Swapping residues in a minibinder against a dinitrogenase cofactor biosynthesis domain

The target was a dinitrogenase iron-molybdenum cofactor biosynthesis domain-containing protein from Thermodesulfobacteriota.

Target sequence: MKIAVPIEGEMIAEHFGHAPQFAIYTVEGDTLKKELLVPPPHEPGVIPQWLSSLGVDCILCGMLGHRAVAFFEEFGIKIVSGVPPMPADEAVAQFLAGTLRVTPRFCGGGHGHGCGGHGHRL

Starting minibinder sequence: NPPSRAQRMLALLLPAFARLVRSFERRDAAGELSPGERREMQRDMREMGQEIEALAREVAREQQ

Co-folded model of the target and the binder:
């Protein structure tokens, strides 16, 4: 199983399309391998296509727009979105342990009540 | 001849656009979209449509 995480340094990047690197985690039995790769230029669908060509099964990321979701789904890449700002290694460890907590895209309920709208975050 | 950048981008955008439209239609019919989310998806579909149209014009120019 391969898990992709957009990163800036050790941290999950806010926007996958502007991330300077991706960390690709390969899970084989009891082993976890990590690769740091530079993504292609951000253009519609290009990064999802690239991740698909690497055999990526899942992306862990912050919030995604509906367009990005459509591209990842078209390539059959599972989406774990709404991951809070944190080190990528930690997020992957929590994901594999089944303990990773994510913030829903419209979290806080307040998003649907008009003012503020600070309940969603990347 | 290998496909141009515009041809490659169209090949990426068209299937994703169709998926987004189908997702919108299904969720809207099921009452699953908040008013805000509905507006966001409609904006995304409009923008993708404009991008597709611009790329189609570029492909047409490449063939002259």
């Amino acid at each position: 199983m391969k898990i992709a995480v957009p990163i800036e340094g050790e941290m999950i990047a806010e926007h996958f399309g502007h991330a300077p690197q991706f960390a690709i985690y390969t899970v084989e039995g009891d082993t976890l391998k990590k690769e740091l790769l530079v993504p292609p230029p951000h253009e519609p669908g290009v990064i999802p296509q690239w991740l698909s060509s690497l055999g990526v099964d899942c992306i862990l990321c912050g919030m995604l727009g509906h367009r990005a979701v459509a591209f990842f789904e078209e390539f059959g890449i599972k989406i774990v979105s709404g991951v809070p700002p944190m080190p990528a290694d930690e997020a992957v460890a929590q994901f594999l342990a089944g303990t990773l907590r994510v913030t829903p895209r419209f979290c806080g309920g307040g998003h649907g009540h008009g003012c503020g709208g600070h309940g969603h975050r990347l | 001849n290998p496909p141009s950048r515009a041809q490659r981008m169209l090949a990426l955008l068209l299937p994703a656009f169709a998926r987004l439209v189908r997702s919108f239609e299904r969720r809207d019919a099921a009452g699953e979209l908040s008013p805000g989310e509905r507006r966001e998806m409609q904006r995304d579909m409009r923008e993708m449509g404009q991008e597709i149209e611009a790329l189609a014009r570029e492909v047409a120019r490449e063939q002259q």

All structures, and every verdict on whether a swap strengthened, weakened or preserved binding, were computed rather than measured.

The first design combined M9Q and A16P in the binder's first helix and was predicted to boost binding. M9 had rested against target V46, whereas Q9 only grazed V46 and P44. P16 kept alanine's contacts with target A70 and F71 and added E74. Its compact ring may have filled that spot better, though neither swap was tested alone. This became the current lead.

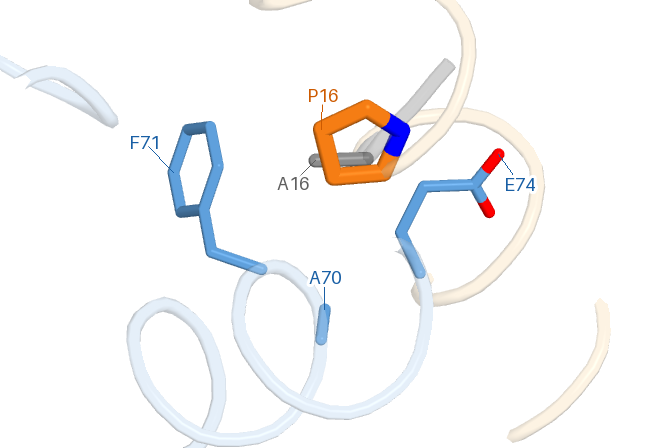
A16P beside target A70, F71 and E74, with the old side chain in gray, the new one in orange and target residues in blue. Each close-up shows one of several predicted models, with close polar atoms joined by dashes; the description keeps to bonds found in a majority of the models.

With R27E, D44S and E47D, predicted affinity decreased sharply. Binder position 27 lost its faint touch on target H66, while S44 still lay against target R67 and D47 still brushed it. Binder E40 gained a hydrogen bond to H66, but E37 let go of that histidine. Removing D44's negative charge beside an arginine may have contributed.

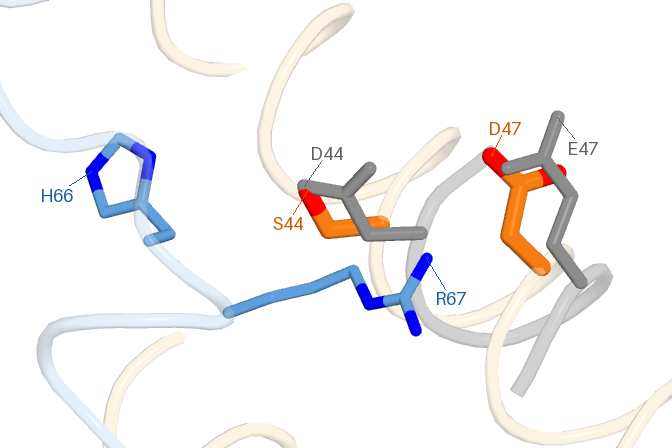
D44S and E47D with target H66 and R67.

L12I with E32M underperformed by a wide margin in silico. Binder L12 had touched target G45, Q49 and F75, and isoleucine kept the first two but missed the phenylalanine. Loop position 32 made no lasting contact either way, so I suspect that isoleucine, branching closer to the backbone, fitted the hydrophobic surface less well.

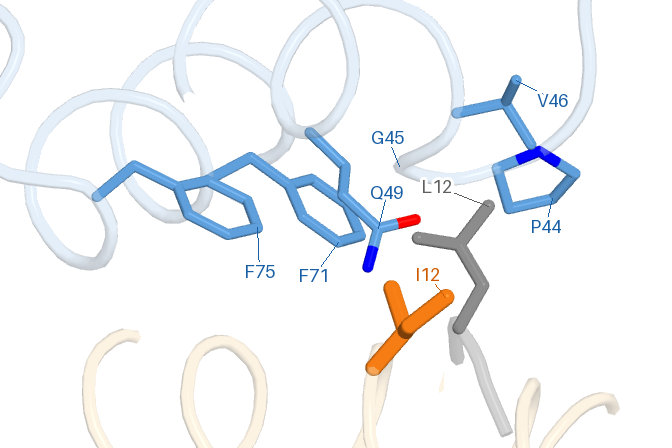
L12I among target G45, V46, Q49 and F75.

R5N, E32W and D44S together were predicted to be very harmful. The short, neutral asparagine gave up binder R5's salt bridge to target E43, a plausible cost. W32 found no steady partner, S44 stayed against target R67, and binder E37 again slipped off target H66.

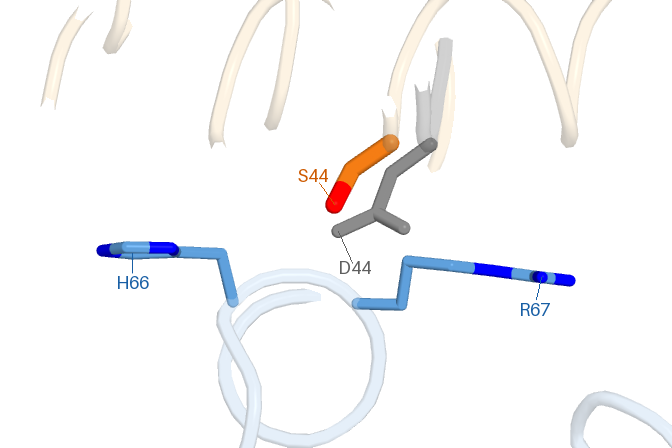
D44S next to target H66 and R67.

Q9P, D44E and M48N were predicted to diminish binding greatly. The complex could not be modelled with confidence, leaving the new contacts unknown. Proline might have disturbed the first helix at position 9, and polar asparagine seemed a poor substitute for binder M48, which had nestled against target R67 and F71. D44 had also leaned on R67.

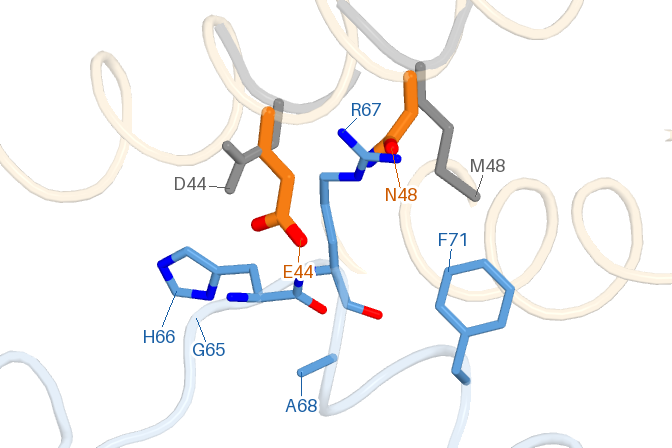
M48N and D44E, laid onto the earlier design's pose, near target H66, R67 and F71.

The design with R19K and E47D fell far behind the current lead in silico. Lysine preserved binder R19's salt bridge to target E74 and its contact with E73, but lost A70. Position 47 skimmed target R67 before and after. Arginine's broad, flat tip may have mattered along with its charge, although such small differences hardly explained the size of the drop.

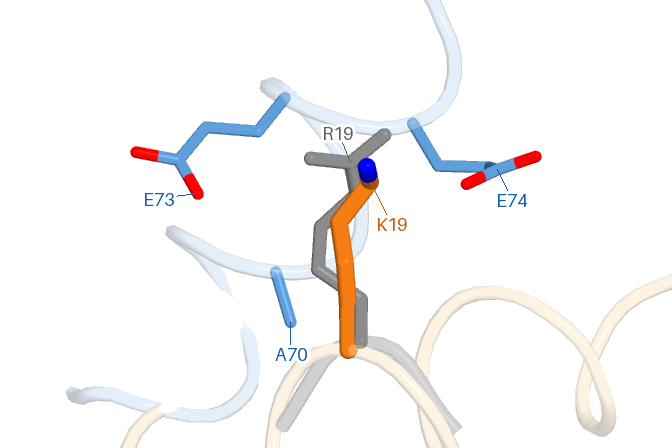
R19K facing target A70, E73 and E74.

Predicted affinity decreased steeply with E40D and E51K, and no reliable binding arrangement emerged. In the second helix, E40 had only grazed target H66, but E51 had formed a salt bridge with target R67. Replacing that partner with a positive, potentially repelling side chain was the likelier problem.

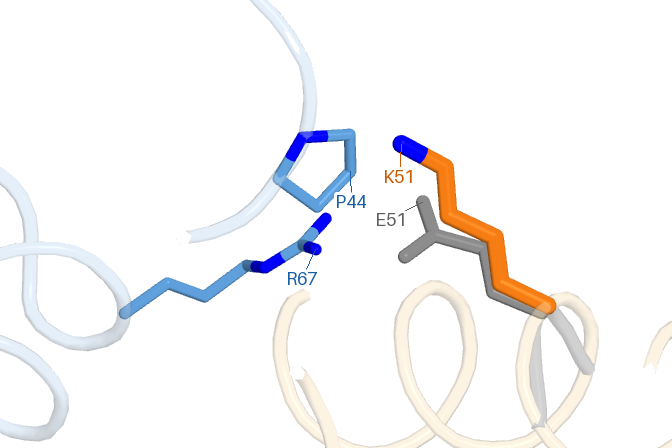
E51K, placed on the earlier design's pose, with target P44 and R67.

E37S and E51Q were predicted to do considerable harm. Serine no longer reached target H66, and glutamine traded the salt bridge with target R67 for a light touch on P44. Binder D44 and E47 both formed salt bridges to R67 instead, apparently without making up for the losses.

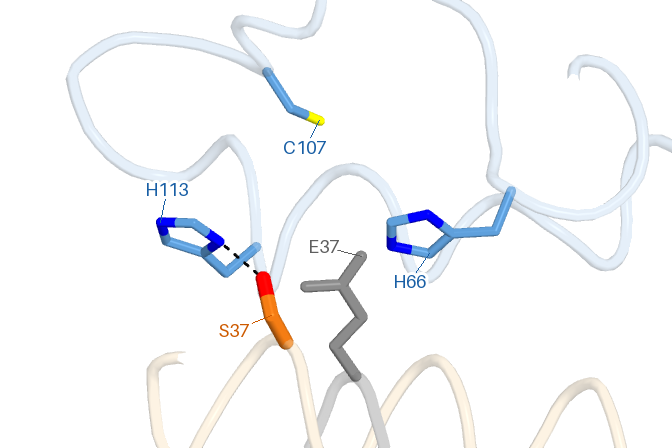
E37S with target H66, C107 and H113.

Pairing R5Y with E51L was predicted to diminish binding severely. Y5 only brushed target E43, and L51 settled against target P44 instead of pairing with R67. Binder E37 also left target H66. Both salt bridges at the swapped positions were gone, and the new nonpolar contact seemed a poor exchange.

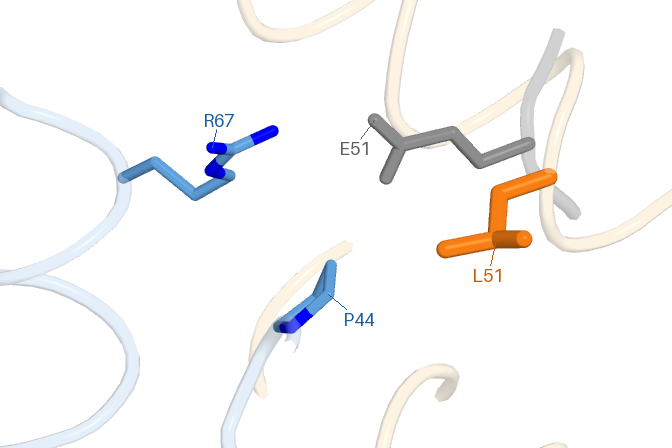
L51, introduced by E51L, near target P44 and R67.

L12V with E37F underperformed heavily in silico, and its placement on the target was too uncertain to read contacts from. Valine, branched like isoleucine but shorter, may also have fallen short of target F75. Phenylalanine put a bulky, nonpolar ring where binder E37 had met target H66.

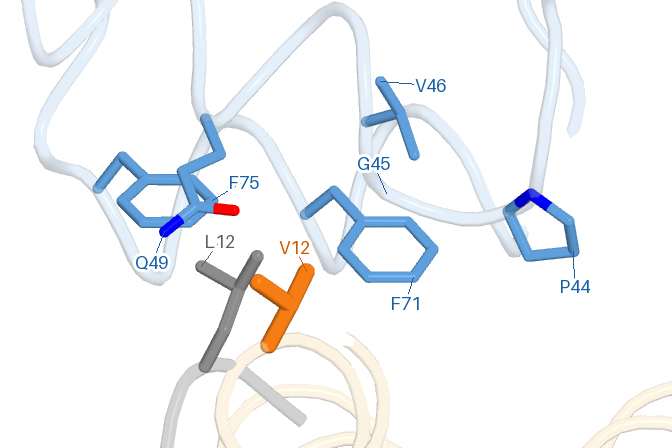
L12V amid target G45, V46, Q49 and F75.

With L13Q, P15A and E53V, predicted affinity increased. Binder Q13 kept leucine's contact with target F71 but dropped P44, A15 touched target E74 as proline had, and V53 stayed clear of the target. The binder shifted, and its R19 now packed against E74 as well as pairing with it. Removing a proline may have relaxed the first helix, but no swap could be credited individually. All three were carried into the current lead.

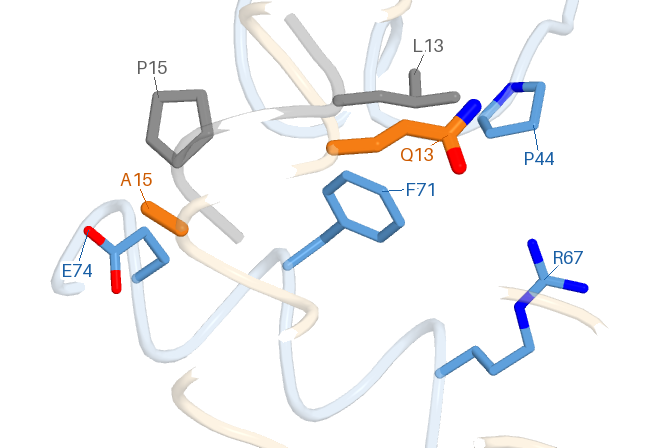
L13Q and P15A with target P44, F71 and E74.

A15E and E32M were predicted to be strongly harmful. Binder E15 still touched target E74, but now brought two negative charges together, and the binder moved on the target. Since position 32 again had no stable contact, repulsion was the simplest explanation.

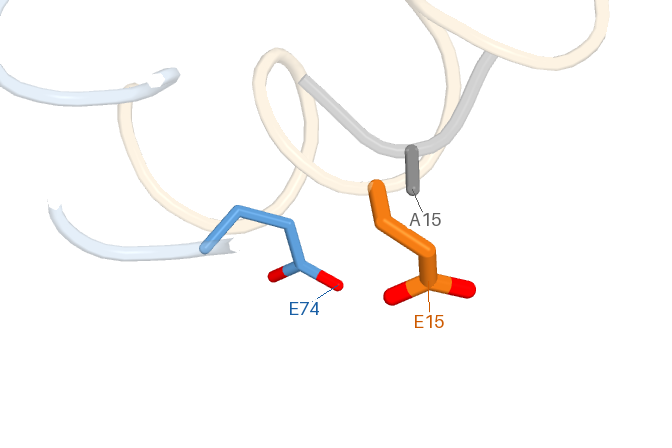
A15E alongside target E74.

For P16M with M48Y, predicted affinity decreased drastically, and no trustworthy model of the complex resulted. Binder P16 had sat against target A70, F71 and E74, and M48 against R67 and F71. Enlarging two side chains that shared the same phenylalanine may have overcrowded the middle of the interface.

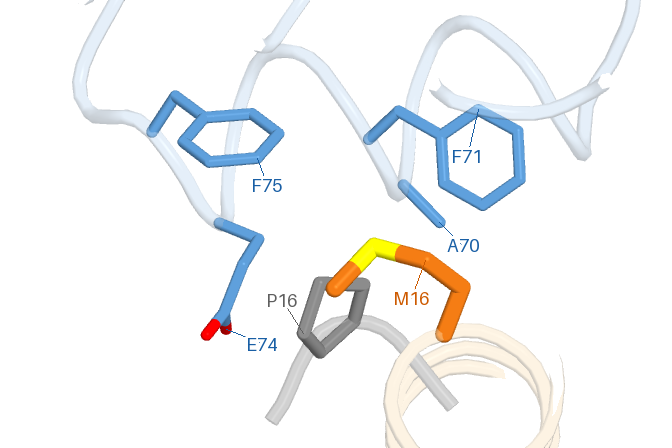
P16M against target A70, F71, E74 and F75.

The binder swaps R19S and R43E were predicted to diminish binding substantially. Serine retained only a trace of contact with target E74, giving up the salt bridge and the packing on A70 and E73. Binder R43 had been close to the like-charged target R121, and its replacement made no lasting contact. Any relief from that repulsion was probably outweighed by losing R19.

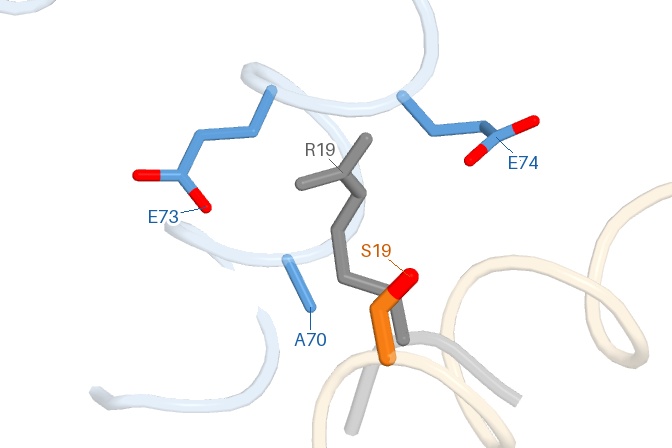
R19S opposite target A70, E73 and E74.

S4T with G49R outperformed the current lead in silico and took its place. Neither binder position, 4 in a loop or 49 in the second helix, held a steady contact before or after, so the contacts did not explain the gain. Arginine generally favors a helix more than glycine does and might have steadied the fold.

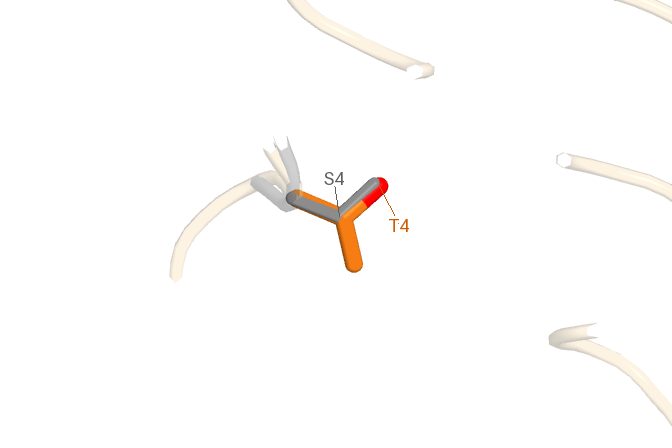
S4T, with no target residue near enough to be drawn.

R5H and D44Y were predicted to be markedly harmful. Histidine made a hydrogen bond to target E43 in place of arginine's salt bridge and packing. Tyrosine lay against target H66 and R67 but lost binder D44's hydrogen bond to H66. Both swaps removed a charge complementary to the target, which may have accounted for the decline.

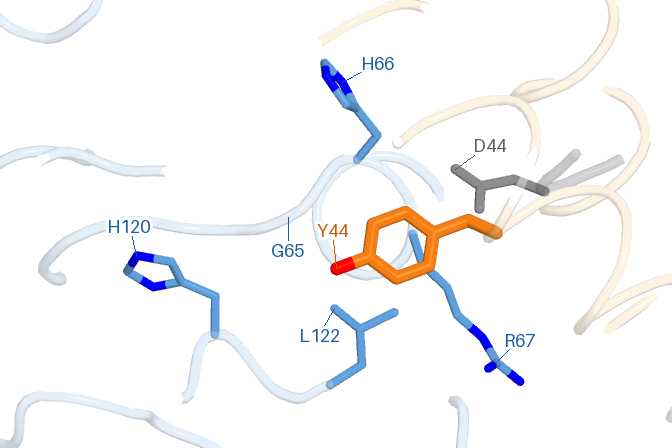
D44Y beside target H66, R67, H120 and L122.

The best design overall carried S4T, M9Q, L13Q, P15A, A16P, G49R and E53V. It far outperformed the starting design in silico, with a confidently modelled interface in which binder Q9 now hydrogen-bonded to the backbone of target P44.

Final minibinder sequence: NPPTRAQRQLALQLAPFARLVRSFERRDAAGELSPGERREMQRDMREMRQEIVALAREVAREQQ

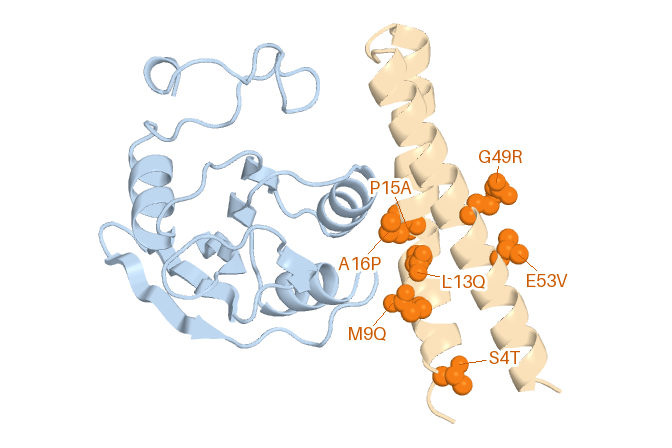
The whole final complex, with the target in pale blue, the binder in pale orange and side chains that differ from the start as orange spheres.

Because swaps always came in groups, the preferences at single positions remained inferences. At the center, the predictions favored close packing: binder L12 against target V46, Q49 and F75, a compact P16 against A70, F71 and E74, and Q13 and flexible M48 against F71. Around this they favored complementary charges, with binder R5 pairing with target E43, R19 with E74, and E51 with R67. Target H66 was held by hydrogen bonds from the acidic binder residues E37 and D44, with L20 and M41 packed against it. A small, neutral residue suited binder position 15, and glutamine served at 9.

The predictions disfavored designs that removed or reversed those charges, put an acid at binder position 15, or placed isoleucine or valine at 12. They also went against a design with bulkier residues at 16 and 48 and one with lysine at 19, so keeping a side chain's general character was no guarantee of keeping its predicted binding.